A nanobody against a gamma carbonic anhydrase family protein

An isoleucine, set among loops with exposed glycine backbone, lay at the heart of the site on this target, a gamma carbonic anhydrase family protein from Actinomycetota. Every structure and outcome described here was a model prediction, not an experimental finding.

Target: MTEDLATIVGRGCTIGHLAHLEGCTVEDEALVGTGSIVLHEAVIGARALVGAGAVVPGRMHVPPGSMALGTPAKIREGVDTDPLILPGVKTYISRGRTFREQMRRID

Starting nanobody: QVQLQESGGGLVQAGGSLRLSCVASGRISSSYRMVWFRQAPGKERKFVAAIWGGNPVMAESVKGRFTISRDNAKNTVHLQMNSLKPEDTAVYYCHSIDLDNGTEYWGKGTQVTVSS

Structure prediction before any mutation:
């Protein structure tokens, strides 16, 4: 069992306040909502949206451009996430675990 | 204005069980999501379990051994820990967040020590 996976956050992501990222991958231009929790080996696809307070279980793959809502998160596809993400594109420094959570703003 | 209080920690032999409780006092506005985290000495805080609306999520490392439940009438969440291992040794924290205003609430923690 892998307990020390790095968290990887791509370019142009918005990481909401108090998000907890633990050994997951967040691909480019995704939005991770306020207070959400994203667990080991989960993948948040490019331009996907994790709703505020959602808990994405380990190993869950949220397809690009889809939403993950609730606890445990359920995936909703076929929603145009661009209007929900683009206005809020700014990089937040998460206080969650891992080396890459200290990454600088991405231009 | 919201206080979280953990109880039920202690020293137990490997293979044993403990039941932790977290009681919320004060007003919990729009969120019922309760989370257990744990922190071993010198390590980062790690997710253990969460419950919202009766739907639990467990960390992979504790799946099948721990269960989370809640008693709505008492604003209490329980963590039943079975088949305990030395690597479960940590301070266990209860956590909640008011999603309307982004305020975090943390308990003071309860120590769980699992001896071999």
């Amino acid at each position: 069992m892998t307990e020390d996976l790095a968290t990887i956050v791509g370019r142009g992501c918005t990481i909401g306040h108090l998000a907890h990222l633990e050994g997951c991958t967040v691909e480019d231009e995704a939005l991770v909502g306020t207070g959400s929790i994203v667990l080991h080996e989960a993948v948040i696809g490019a331009r996907a949206l994790v709703g505020a307070g959602a808990v994405v279980p380990g190993r869950m793959h949220v397809p690009p451009g889809s939403m993950a809502l609730g606890t445990p998160a359920k995936i909703r596809e076929g929603v145009d996430t661009d209007p929900l993400i683009l206005p809020g594109v700014k990089t937040y420094i998460s206080r969650g675990r891992t080396f890459r959570e200290q990454m600088r703003r991405i231009d | 204005q919201v206080q979280l209080q953990e109880s039920g920690g202690g020293l137990v032999q490997a293979g044993g069980s403990l039941r932790l409780s977290c009681v919320a006092s004060g007003r919990i506005s729009s969120s019922y999501r309760m989370v257990w985290f744990r922190q071993a000495p010198g390590k980062e805080r790690k997710f253990v379990a969460a419950i919202w609306g009766g739907n639990p999520v467990m960390a992979e490392s504790v799946k099948g051994r721990f269960t989370i439940s809640r008693d709505n009438a008492k604003n209490t969440v329980h963590l039943q820990m079975n088949s305990l291992k030395p690597e479960d040794t940590a301070v266990y924290y209860c956590h909640s967040i008011d999603l309307d205003n982004g305020t975090e609430y943390w308990g003071k923690g309860t120590q769980v020590t699992v001896s071999s």

Numbering is sequential along each chain and follows no antibody scheme. That isoleucine, target I37, was surrounded by binder R33 and V35 from CDR1 and framework residues F37 and F47. Binder R33 also hydrogen-bonded to the backbone of target G35 and G53. CDR2 lay against the target around T71 and P72, and CDR3 reached target L18 and G53. All replacements were in the nanobody, and the starting design served as the first lead.

Mutant 1. V to R at position 35 and E to Y at position 104 were together predicted to reduce affinity greatly. Binder V35 had rested on target I37, and binder E104 on target L18. No reliable pose emerged, although a long, charged arginine plausibly fitted poorly against a nonpolar isoleucine. The starting design was kept.

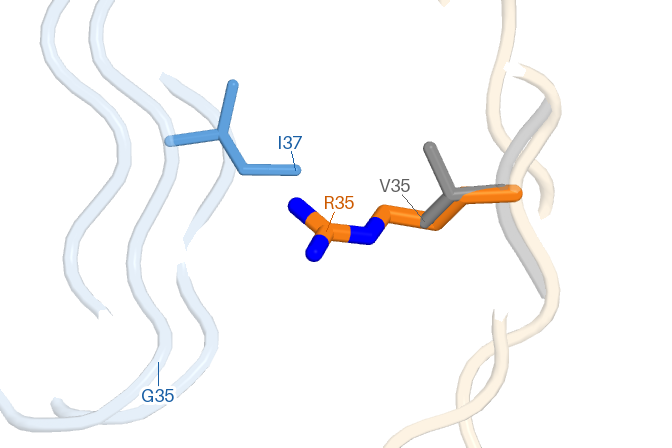
V to R at position 35, overlaid on the earlier pose near target G35 and I37, with the old side chain gray, the new orange and target residues blue. These views use one predicted model apiece and draw its polar contacts as dashes; a bond that most other predictions lack is treated as absent in the text.

Mutant 2. With A to E at position 50 and L to V at position 99, the current lead remained by far the better predicted binder. Binder A50 had grazed target V55, and binder L99 had met target G53. The mutant could not be placed with confidence, but a carboxylate beside a valine may have been costly to bury.

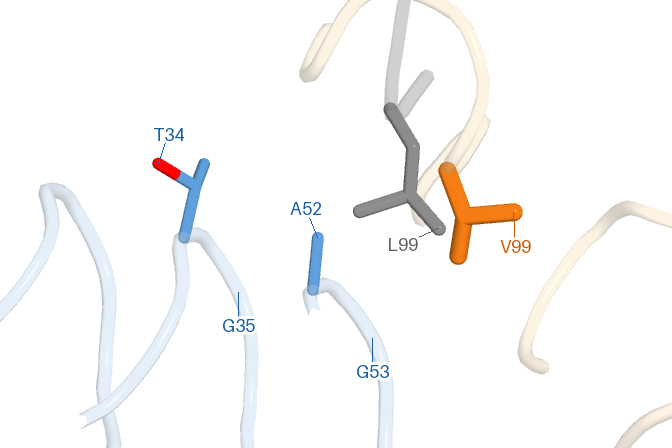
L to V at position 99, overlaid on the earlier pose near target T34, G35, A52 and G53.

Mutant 3. Carrying I to R at position 97 and G to S at position 102, the nanobody was expected to associate far less readily than the current lead. Both original CDR3 residues had brushed target L18, and binder I97 also target G35. The new arrangement was uncertain, so a poor match between arginine and this largely nonpolar patch was only an inference.

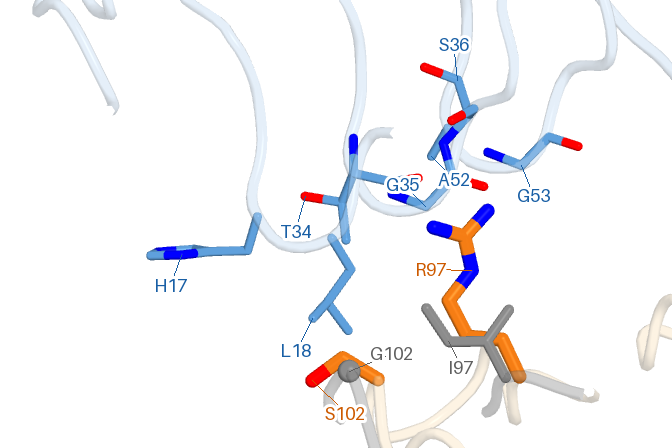
I to R at position 97 and G to S at position 102, overlaid on the earlier pose near target L18, T34 and G35.

Mutant 4. N to E at position 101 and G to E at position 102 produced a large gain in predicted affinity, and both were carried forward. Binder E102 lay against target T34, where glycine had only skimmed target L18, while position 101 made no lasting contact in either form. Binder W52 exchanged target G70 for G53, against which binder R33 stopped packing. The reach of E102 offered a likely explanation, though the glutamates were not tested separately.

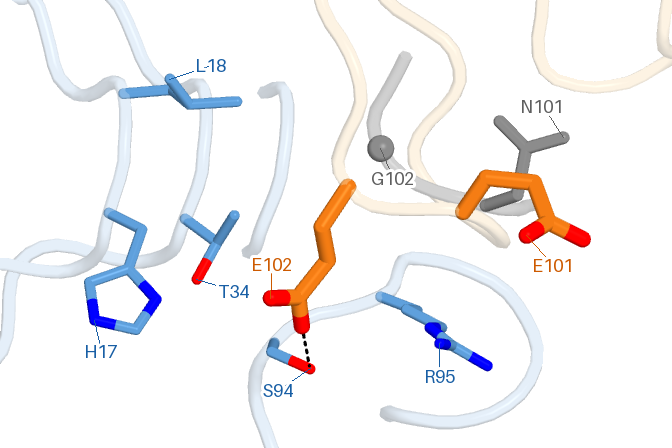
N to E at position 101 and G to E at position 102, with target H17, L18 and T34.

Mutant 5. After L to D at position 99 and D to W at position 100, the current lead was still much the stronger modelled binder. In the lead, L99 covered target T34 and G53; aspartate met target A52 instead, and position 100 stayed unengaged. Binder E102 gained a hydrogen bond to target H17, but binder W52 left target G53. The added bond apparently did not repay the other changes.

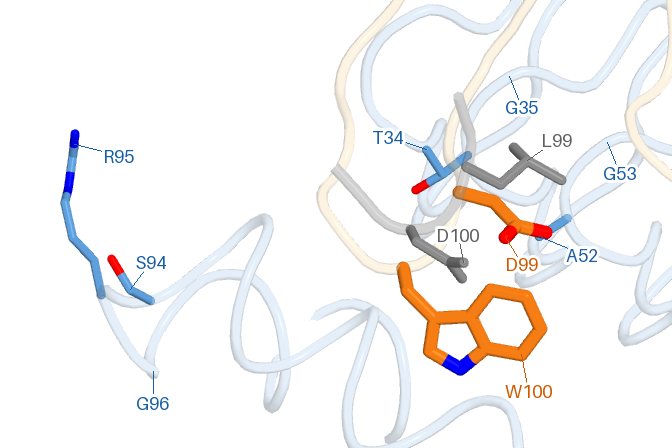
L to D at position 99 and D to W at position 100, with target T34, A52 and G53.

Mutant 6. The nanobody bearing W to F at position 52 and N to D at position 55 was predicted to associate more readily, and became the current lead. The smaller ring kept target T71 but gave up target G53. Binder D55 settled against target P72, where asparagine had only grazed target T71 and P72. CDR2 may therefore have sat more snugly on this loop.

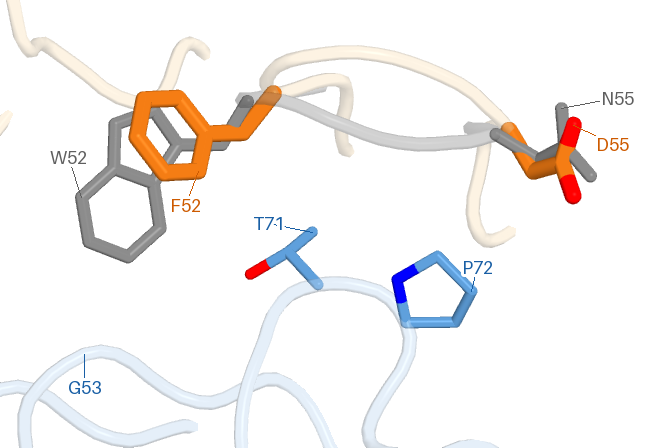
W to F at position 52 and N to D at position 55, with target G53, T71 and P72.

Mutant 7. D to R at position 55 and I to W at position 97 sharply lowered computed affinity. In the current lead, D55 leaned on target P72 and I97 on target L18. With no dependable pose, the charge reversal and the bulky indole both remained possible causes.

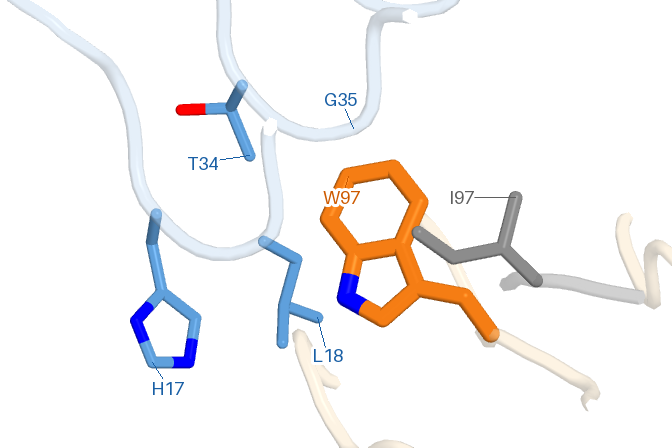
I to W at position 97, with target H17, L18, T34 and G35.

Mutant 8. With F to L at position 52 and L to S at position 99, the current lead was roughly matched in predicted binding, and was retained. Leucine preserved the contact with target T71, which binder R33 now also reached. Serine only brushed target T34, A52 and G53, suggesting that the closer packing of binder L99 was dispensable.

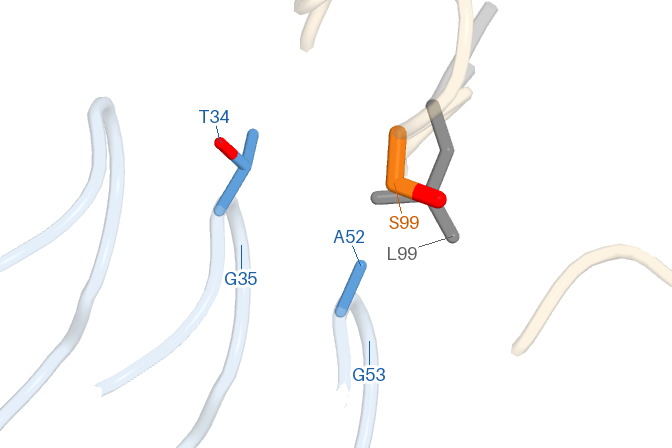
L to S at position 99, with target T34, G35, A52 and G53.

Mutant 9. Given V to Y at position 35 and E to L at position 102, the nanobody was modelled as associating far less readily. Binder V35 had touched target I37, and binder E102 had by now engaged target H17 as well as T34. No trustworthy pose was found. Tyrosine may have crowded the isoleucine, or leucine may have suited the polar pair poorly.

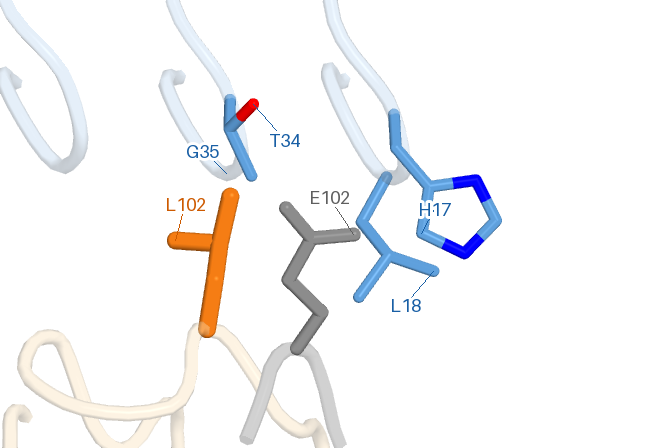
E to L at position 102, overlaid on the earlier pose near target H17, L18 and T34.

Mutant 10. I to V at position 97 and E to L at position 104 caused a large fall in predicted affinity. The shorter valine scarcely reached target L18, while binder L104 packed against it as glutamate had. Looser packing or the lost charge might have contributed, but the contacts did not explain so large a fall.

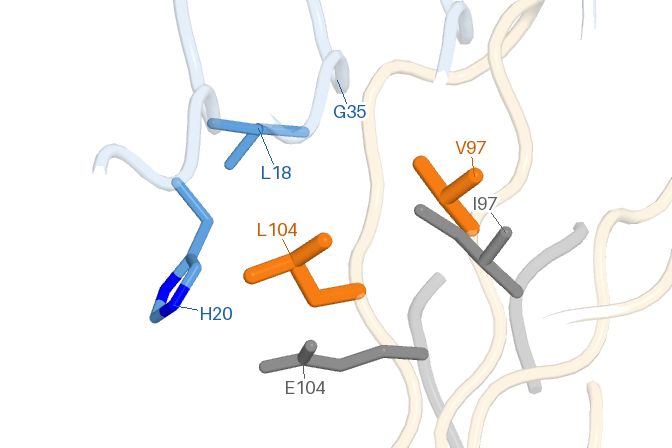
I to V at position 97 and E to L at position 104, with target L18, H20 and G35.

Mutant 11. R to S at position 33 and D to N at position 55 left the current lead the better predicted binder. Arginine had hydrogen-bonded to the backbone of target G35 and G53 and lain along target I37 and V55; serine held none of these contacts. Binder N55 also loosened the contact with target P72. Either loss could have mattered, although the arginine's was more extensive.

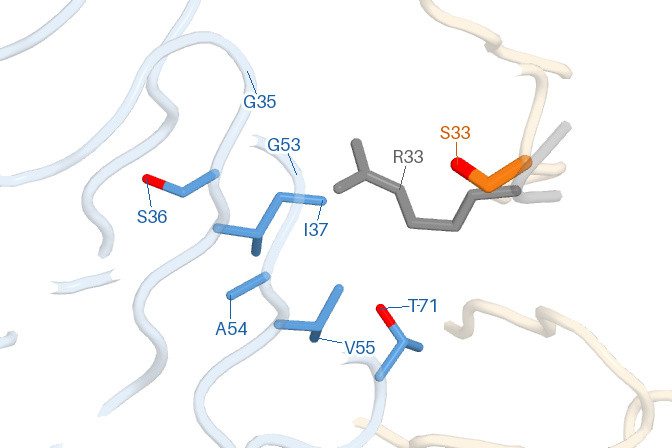
R to S at position 33, with target G35, I37, G53 and V55.

Mutant 12. With L to F at position 99 and T to R at position 103, the nanobody was expected to associate about as readily as the current lead, which stayed in place. Phenylalanine kept target G53 and traded target T34 for G35, while position 103 still only grazed target L18. The added bulk seemed to bring little.

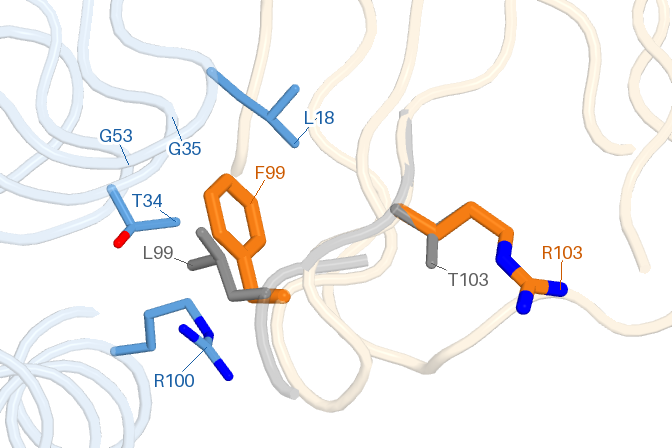
L to F at position 99 and T to R at position 103, with the old binder overlaid on the new pose near target L18, T34, G35 and G53.

Mutant 13. R to N at position 33 and V to F at position 57 were computed to weaken affinity severely. Binder V57 had nestled among target V55, P57 and P72. The mutant's pose was unresolved, but asparagine was probably too short to reproduce arginine's bonds to the target backbone, and phenylalanine may have overfilled the valine's niche.

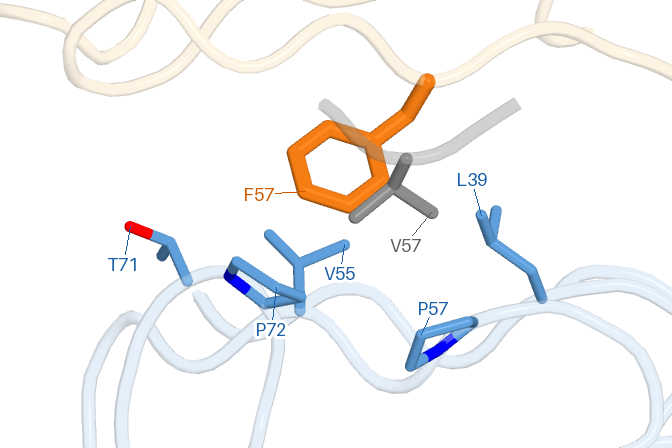
V to F at position 57, with target V55, P57 and P72.

Mutant 14. Against L to S at position 99 and E to K at position 102, the current lead remained far ahead in predicted binding. Serine met target A52 in place of T34 and G53, lysine kept target T34 but lost H17, and binder D55 left target P72. Because the same serine had been tolerated in mutant 8, the charge reversal was the likelier cause.

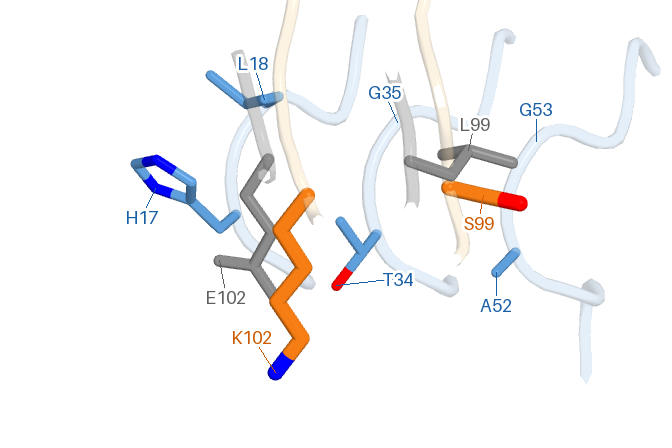
L to S at position 99 and E to K at position 102, with target H17, T34, A52 and G53.

Mutant 15. The nanobody with V to I at position 57 and E to D at position 102 was predicted to associate less readily. Isoleucine exchanged target P57 for T71, which binder R33 also picked up. Aspartate kept target H17 but no longer reached T34. Since both replacements conserved chemical character, side-chain length appeared to matter at one position or both.

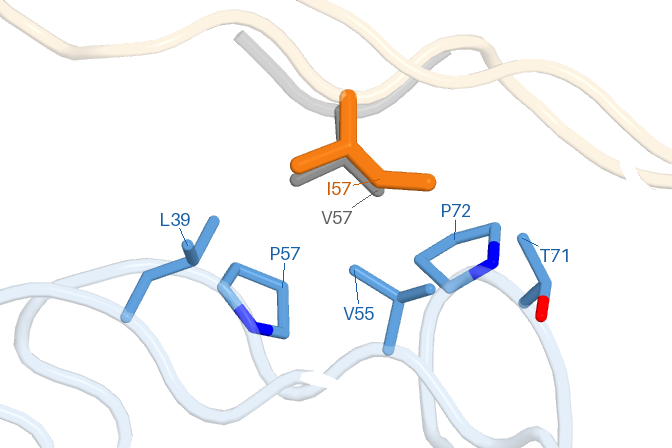
V to I at position 57, with target V55, P57, T71 and P72.

Mutant 16. V to I at position 35 and L to Y at position 99 reduced modelled affinity. Isoleucine still met target I37, and tyrosine added target G35 to the leucine's contacts. Binder R33, however, shifted its packing from target I37 and V55 to G53, perhaps displaced by one of the enlarged side chains.

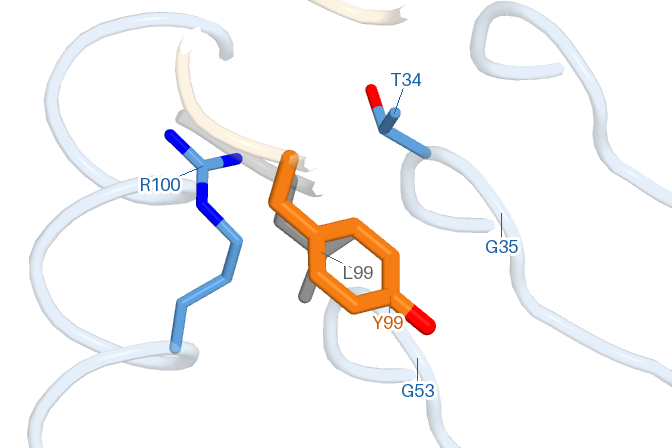
L to Y at position 99, with the old binder overlaid on the new pose near target T34, G35 and G53.

Mutant 17. With P to T at position 56 and I to F at position 97, the current lead was outperformed in predicted binding, and both replacements were kept. Phenylalanine retained target L18 and spread across target T34, G35 and G53, while threonine lightly touched target P72. Binder D55 lost target P72, and binder L99 lost target T34. A flat ring plausibly suited the exposed glycine backbone, although its contribution was not isolated.

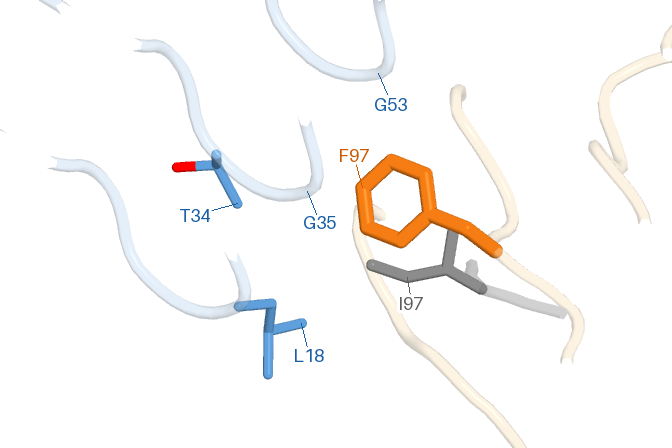
I to F at position 97, with target L18, T34, G35 and G53.

Mutant 17 was the best design overall and was predicted to bind far better than the starting nanobody. It carried F52, D55, T56, F97, E101 and E102.

Final nanobody: QVQLQESGGGLVQAGGSLRLSCVASGRISSSYRMVWFRQAPGKERKFVAAIFGGDTVMAESVKGRFTISRDNAKNTVHLQMNSLKPEDTAVYYCHSFDLDEETEYWGKGTQVTVSS

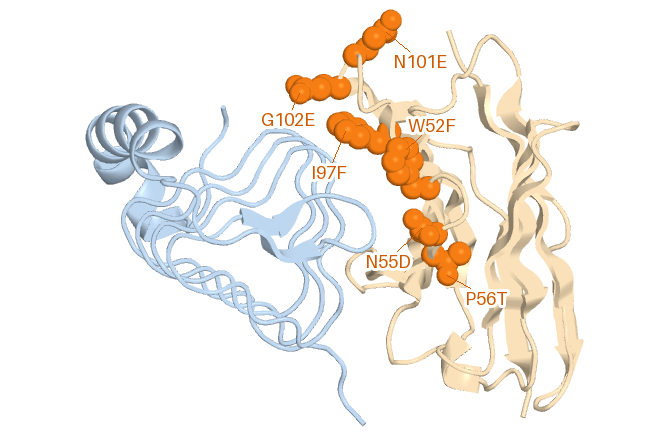
The whole final complex, with the target pale blue, the binder pale orange and side chains that differ from the start as orange spheres.

The predictions favored a preserved core around target I37: a long hydrogen-bond donor, binder R33, reaching the target's glycine backbone, and a small nonpolar V35 beside it. A compact binder V57 suited the niche formed by target V55, P57 and P72. The framework contacts were never varied. In the final model, binder F37 met target H20, binder K46 formed a salt bridge with target D4, and binder F47 covered target I37 and L39 while its backbone hydrogen-bonded to target E22.

Around that core, the predictions favored glutamate at binder position 102, long enough to reach target T34, and phenylalanine at position 97, spanning target L18 and the glycines. Phenylalanine or leucine at binder position 52 served against target T71, and position 99 tolerated serine or phenylalanine in some pairings. They disfavored mutants that shortened binder R33, enlarged V35 or V57, replaced E102 or E104, charged position 50, or put arginine, tryptophan or valine at position 97. Because every replacement came with a partner, each of these preferences remained an inference.